Design review of a minibinder against an Acidobacteriota zinc ribbon domain-containing protein

The target was a zinc ribbon domain-containing protein from an Acidobacteriota bacterium.

Target sequence: MRSAGVENRCPVCQARFRGARICSRCGADLEPLMLLAVKAWQLRQAARQALEAGNVERALGFAIEAQGIQGTDGGEALRLLGAWLKTVCGSSSCCSSPR

Starting binder: DEIKIELLIYRDEDGNLILKVTIRKDDGEVLKTITFETESKSKSEIIKDIAIKLLDVMDFLIKNYGAEAVLEFLKALTKGADPIKEIIN

All structures and binding effects described here were computed, and none was measured.

Candidate 1. The predicted outcome of K48R for engagement of the target was no change. In the binder's first helix, K48 lay against target A53 and G54. Arginine kept those contacts and added a hydrogen bond to the backbone of target E52. Its guanidinium group suits a backbone carbonyl, but the bond brought no evident benefit, and the starting design remained the baseline.

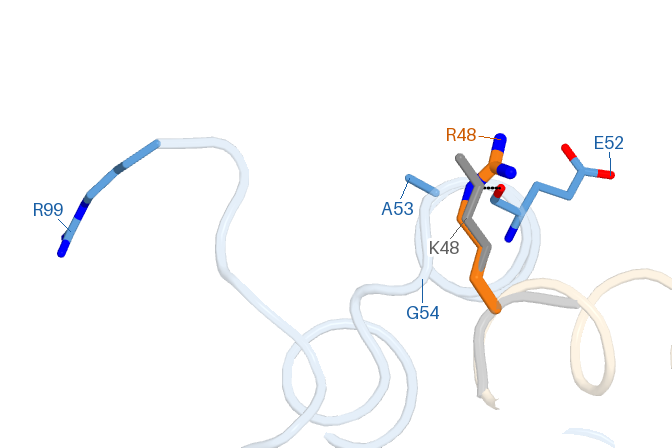
K48R beside target E52, A53 and G54, with the old side chain in gray, the new one in orange and target residues in blue. These views use one predicted model apiece and draw its polar contacts as dashes; the discussion ignores those that don't recur across predictions.

Candidate 2. I52R was a probable wash in the model. Binder I52, also in the first helix, rested on target E52, and arginine did likewise while hydrogen-bonding to its backbone. Elsewhere, binder V70 reached target A77 and binder I47 left target V88. The position apparently tolerated a charged side chain without profiting from it. The mutation was not kept.

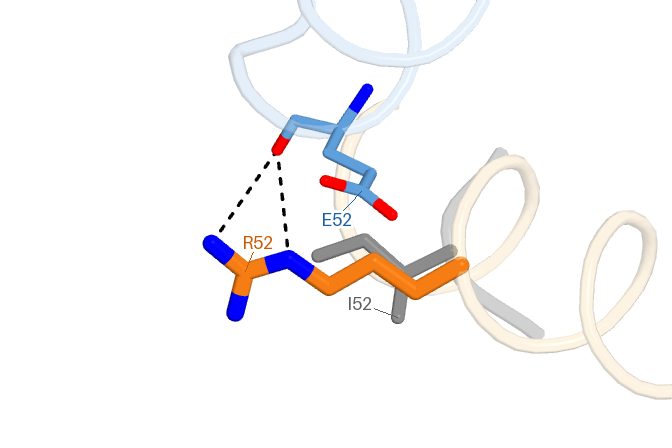
I52R beside target E52.

Candidate 3. The variant with I50Y, L55V and L77M was predicted to behave as a severely compromised binder, and was dropped. In the baseline, binder I50 and second-helix L77 both leaned on target W84, while binder L55 met target L51 and L81. The variant could not be placed reliably on the target. Tyrosine may have crowded the tryptophan, or the shorter valine may have left a gap, but no single mutation could be blamed.

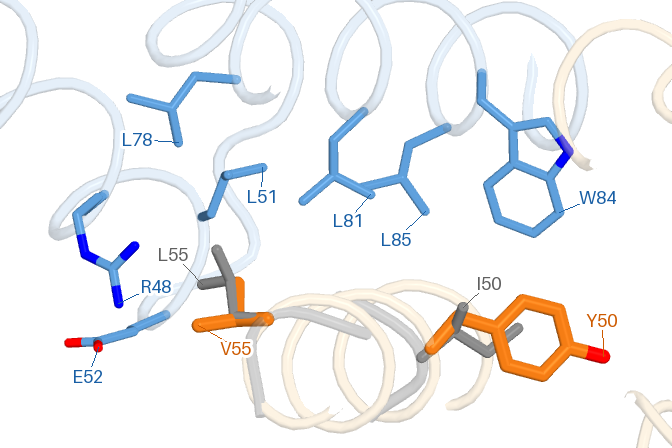
L55V and I50Y with target L51, L81, W84 and neighboring residues.

Candidate 4. Introducing M58I into the binder kept its predicted affinity for the target. The first-helix methionine had spanned target A77 and L81, whereas the shorter, branched isoleucine reached only L81. Binder I47 also lost target V88. A hydrophobic contact with L81 seemed sufficient here, and the baseline stayed as it was.

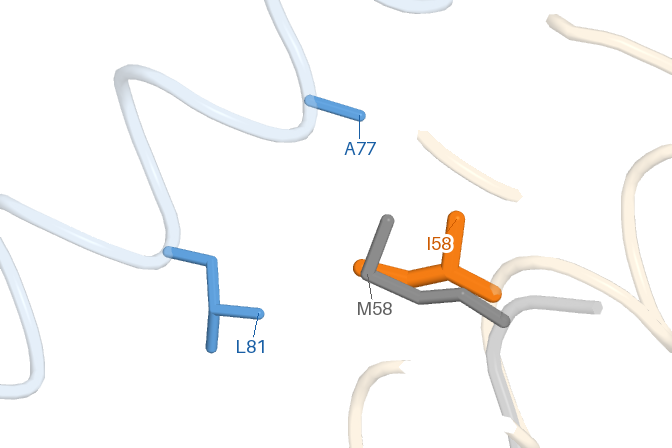
M58I beside target A77 and L81.

Candidate 5. The I84L variant's predicted affinity for the target was maintained. At this second-helix position, leucine covered target W84 and V88 just as isoleucine had, as might be expected of two similarly sized hydrophobic residues. Binder A81 settled against target W84, and binder I47 moved off target V88. The mutation was not adopted.

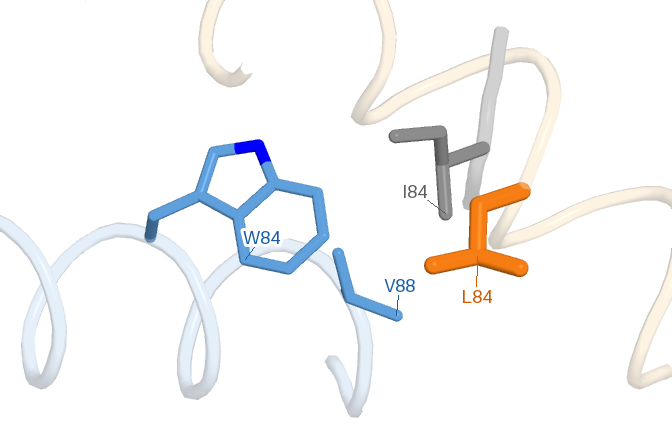
I84L beside target W84 and V88.

Candidate 6. For A81F, the modelled outcome was a loss of target engagement. Binder A81, in the second helix, only grazed target W84, T87 and V88, and phenylalanine made fuller contact with each. The contacts alone did not explain the loss, though a bulky ring may have strained the fit between the helices. Alanine was retained.

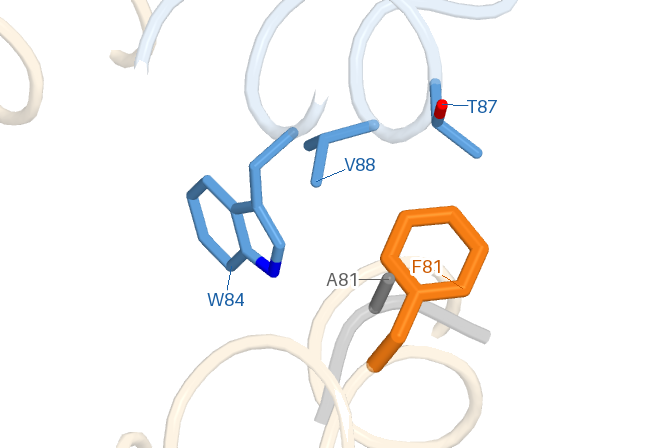
A81F beside target W84, T87 and V88.

Candidate 7. V21I with M58I was a probable improvement in the model, and became the baseline. Binder residue 21, in the second strand, had no lasting target contact in either form. I58 again held target L81 and gave up A77, while binder A81 gained target W84 and binder I47 lost target V88. Since M58I alone had been neutral, the gain seemed to require V21I, alone or in combination, perhaps through better packing within the binder.

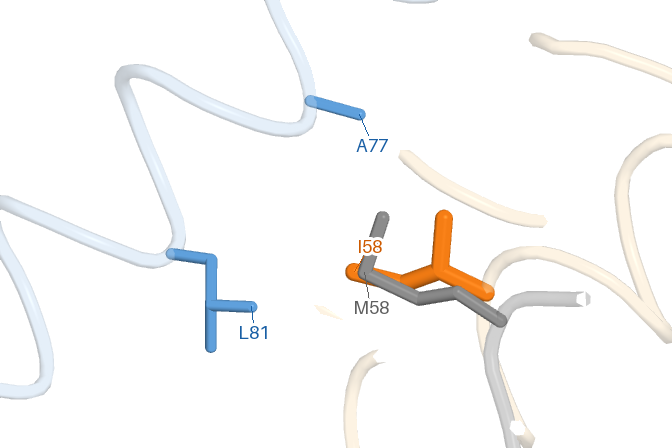
M58I with target A77 and L81.

Candidate 8. The variant carrying L54H, L74H and L77A was predicted to be a compromised binder, and was set aside. In the first helix, H54 retained the leucine's contacts with target L81 and W84. In the second, H74 kept target L80 but lost A77, and binder A77 preserved both the packing and the backbone hydrogen bond with target W84. Binder I58 and V70 picked up target A77. Most contacts thus survived, suggesting that polar histidines and a small alanine collectively covered this hydrophobic surface less well than leucines did.

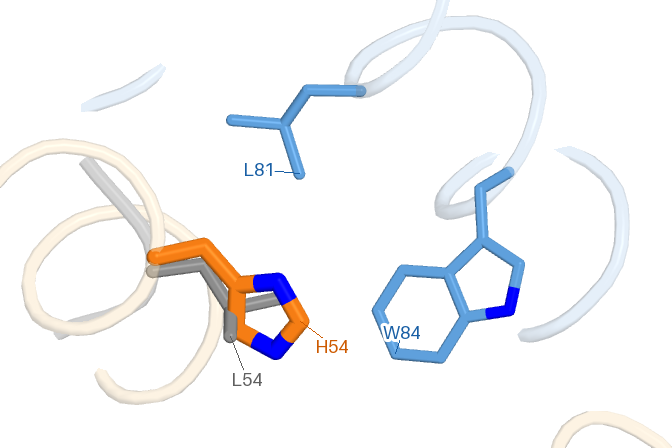
L54H beside target L81 and W84.

Candidate 9. Introducing A51F, D59N and K63Q into the first helix sharply lowered the binder's predicted affinity. Binder A51 had lightly brushed target L51 and L85, binder D59 had formed a salt bridge with target R48, and binder K63 had made no consistent contact. No dependable bound arrangement emerged for the variant. Phenylalanine may not have fitted the alanine's space, and neutral asparagine could not supply the charge pairing, but these effects were not separated. None of the mutations was kept.

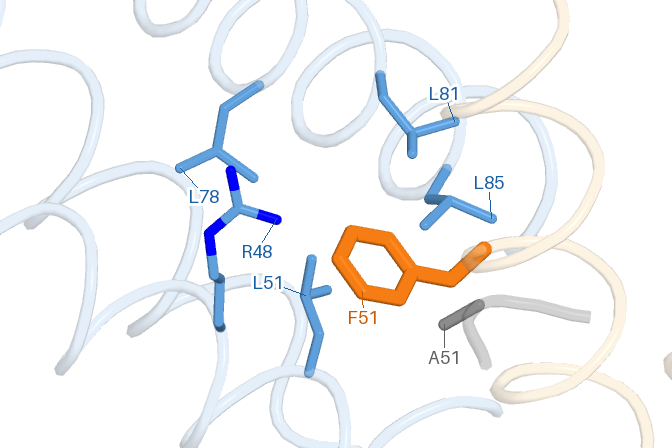
A51F among target L51, L81, L85 and neighboring residues.

Candidate 10. The L71F variant's predicted affinity for the target increased. Binder L71, in the second helix, had only skimmed target E76 and L80. Phenylalanine lay against target D73, E76, A77 and L80, so its broad ring probably filled space that leucine had left open along this target helix. As the only mutation, it could be credited with the gain, and it joined the baseline.

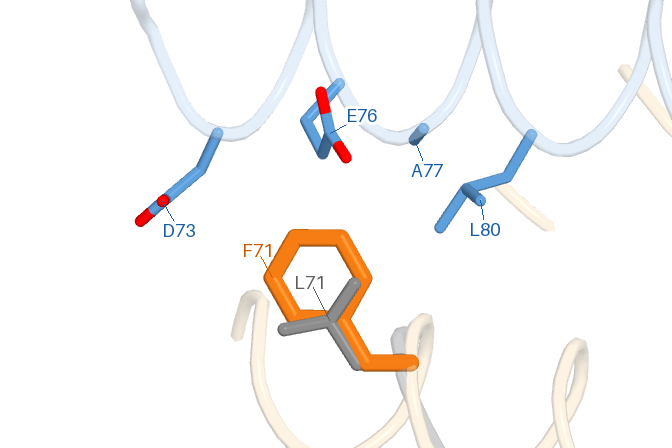
L71F beside target D73, E76, A77 and L80.

Candidate 11. The predicted outcome of L54E with D59W was a large loss of engagement, and both were discarded. Binder L54 had sat on target L81 and W84, and binder D59 had paired with target R48. The model found no convincing placement for the variant. Burying a glutamate against hydrophobic residues would be costly, and tryptophan could not form the salt bridge, so either mutation may have done the damage.

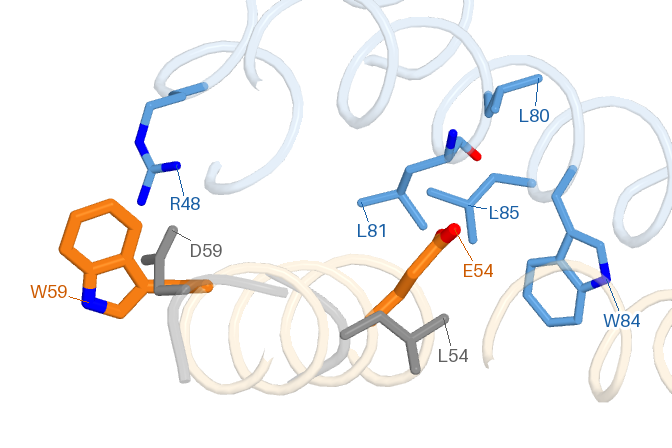
L54E and D59W, with the variant superimposed on the earlier design's pose, near target R48, L81 and W84.

Candidate 12. I52K was, by prediction, a probable wash. Lysine rested on target E52 as isoleucine had, and formed no salt bridge despite the opposite charges. Together with I52R, this suggested a permissive position where positive charge offered little. The baseline kept isoleucine.

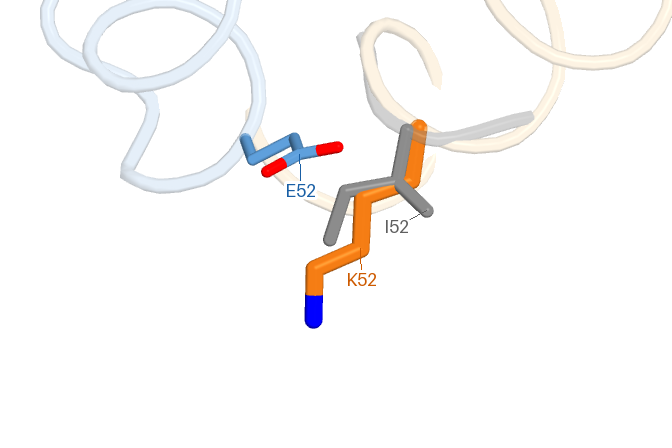
I52K beside target E52.

Candidate 13. The variant with S44A and A67S behaved in the model as a binder equivalent to the baseline. Binder residue 44, in the first helix, made no sustained target contact before or after. In the second helix, S67 kept alanine's contact with target D73 and added a hydrogen bond to it. That bond may only have replaced bonds to water. Neither mutation was carried forward.

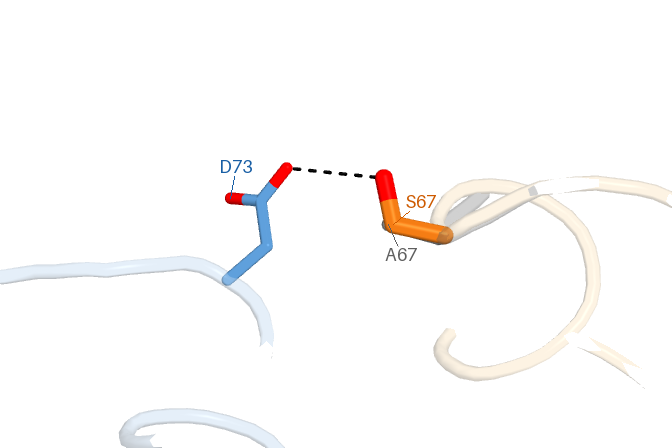
A67S beside target D73.

Candidate 14. Introducing I47K and I58T into the first helix lowered the binder's predicted affinity. K47 stayed against target C89 and added a hydrogen bond to its backbone, but the smaller, polar T58 lost isoleucine's hold on target L81. Binder I50 also left target W84 and L85, and binder F71 left target D73, while binder V70 and I88 gained target A77 and V88, respectively. The new contacts apparently did not compensate for the lost hydrophobic packing, and the pair was rejected.

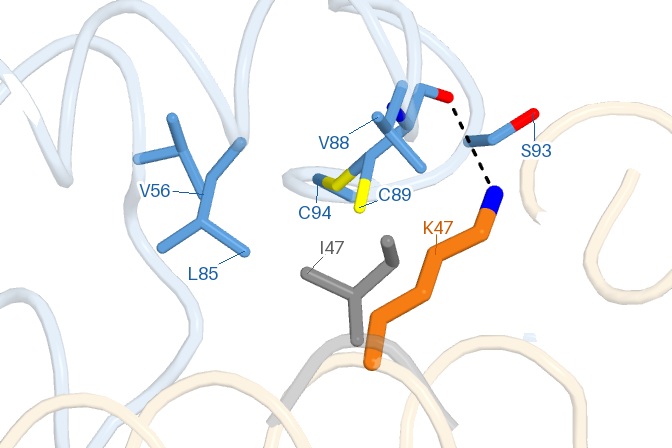
I47K near target L85, V88, C89 and C94.

Candidate 15. With D26G, K32I and K48R, the variant's predicted affinity increased, and it became the baseline. Binder residues 26, in a loop, and 32, in the third strand, had no persistent target contact in either form. Binder R48 remained on target A53 and G54 and traded lysine's packing on target E52 for a hydrogen bond to its backbone. Binder I84 lost target V88. K48R alone had been neutral on the starting design, so the contacts did not readily explain the gain. Glycine in a loop and isoleucine in a strand may have suited the binder's fold.

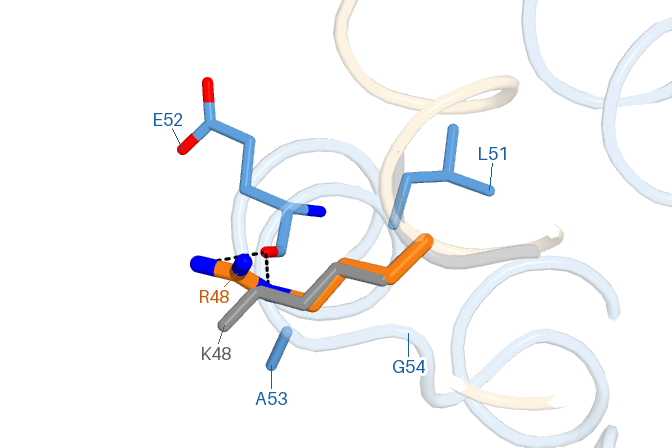
K48R beside target L51, E52, A53 and G54.

Candidate 16. For L77F with A81H, the computed outcome was a loss of engagement. Both second-helix positions had faced target W84. F77 still touched it but lost the backbone hydrogen bond, and H81 no longer made steady target contact. Binder T78 gained target W84, while binder K43, R48 and L54 lost target C94, A53 and W84, respectively. The larger residues may have displaced the binder around the tryptophan, in line with A81F. Neither was kept.

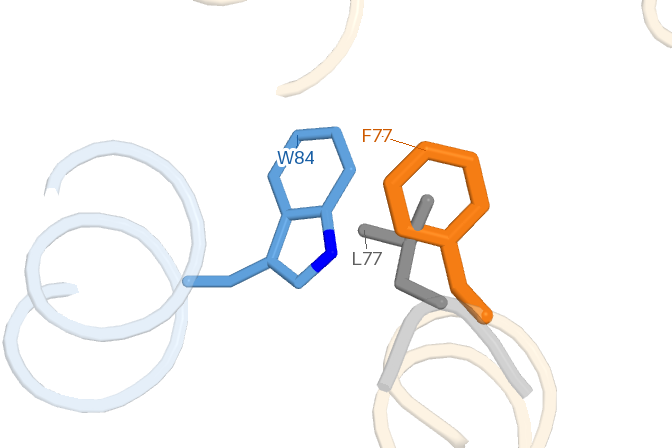
L77F beside target W84.

Candidate 17. T22R, T38L and K63E together were a probable impairment in the model. These binder positions, in the second strand, a loop and the first helix, had no regular target contact before or after. Binder I84 regained target V88, binder N89 hydrogen-bonded to the V88 backbone, and binder K43 lost target C89. These shifts gave no clear explanation, and an effect on the binder's fold or charge was possible. The baseline was unchanged.

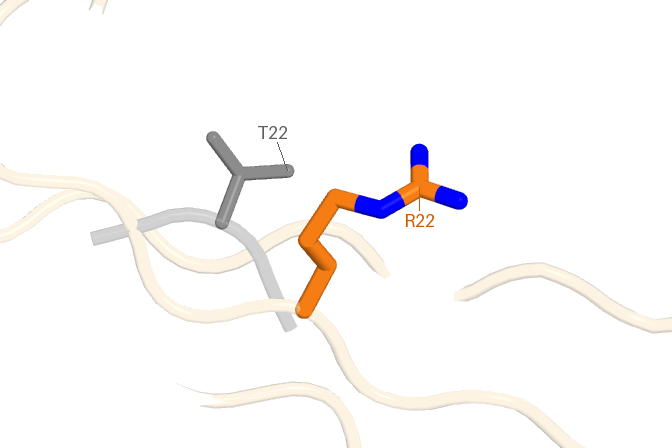
T22R, with the old binder superimposed on the new pose and no target residue near enough to draw.

Candidate 18. Variant A67S was predicted to behave as a binder equivalent to the baseline. Serine again stayed against target D73 and hydrogen-bonded to it. Without S44A alongside, this showed more directly that the bond added little, and alanine was retained.

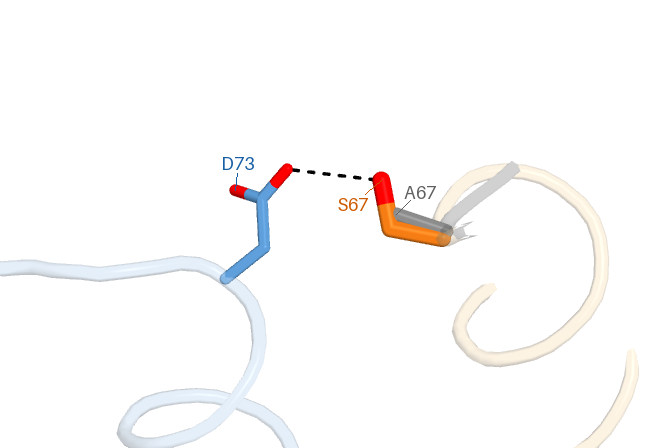
A67S with target D73.

Candidate 19. Introducing I50M, L55D and I88L lowered the binder's predicted affinity. Binder M50 kept isoleucine's contact with target W84. Near the end of the second helix, L88 turned a glancing contact with target V88 into a fuller one, and binder I84 also regained V88. Binder D55 formed a salt bridge with target R48 but gave up leucine's packing on target R48, L51 and L81. That lost hydrophobic cover was the likeliest cause, although L55D was not tested alone. The mutations were dropped.

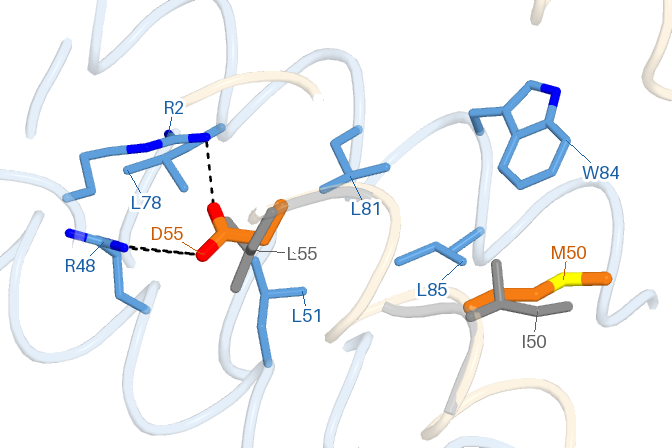
L55D and I50M with target R48, L51, L81, W84 and neighboring residues.

The best design was candidate 15, which carried V21I, D26G, K32I, K48R, M58I and L71F. It was predicted to bind far better than the starting design, and its interface was modelled with confidence.

Final binder: DEIKIELLIYRDEDGNLILKITIRKGDGEVLITITFETESKSKSEIIRDIAIKLLDVIDFLIKNYGAEAVFEFLKALTKGADPIKEIIN

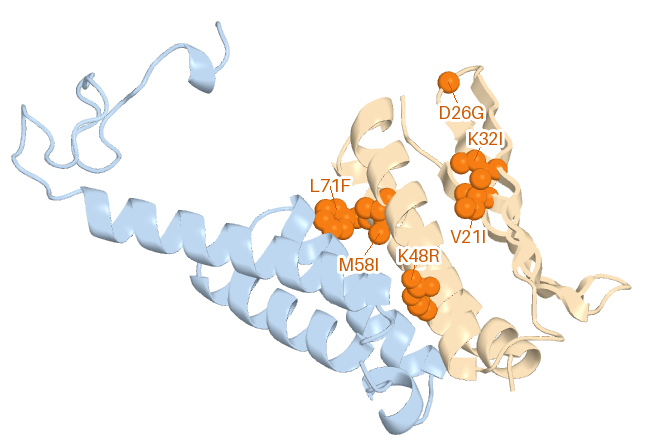
The final complex, with the target in pale blue, the binder in pale orange and side chains that differ from the start as orange spheres.

For this target, the predictions favor two binder helices covering the hydrophobic surface formed by target L51, A77, L80, L81, W84 and V88. They favor aliphatic residues at binder 50, 54, 55, 58, 74, 77 and 84, with I50, L54, L77 and I84 gathered around target W84 and L77 also making a backbone hydrogen bond to it. Phenylalanine at binder 71, beside target D73, E76 and L80, was the only mutation to give a predicted gain by itself. Alanine is favored at binder 81 and, on less direct evidence, at 51. Around this core, the modelled interface keeps binder D59 paired with target R48, binder R48 at the backbone of target E52, and binder K43, I47 and K85 near target V88, C89 and C94.

The predictions weigh against polar or charged replacements in the hydrophobic core, bulky rings at binder 50, 51, 77 and 81, and removal of the charge at binder 59, although most of that evidence came from combined mutations. Extra hydrogen bonds from binder 48, 52 or 67 gave no predicted gain on their own. Positions away from the target also deserve attention, since mutations there accompanied both predicted gains and predicted losses.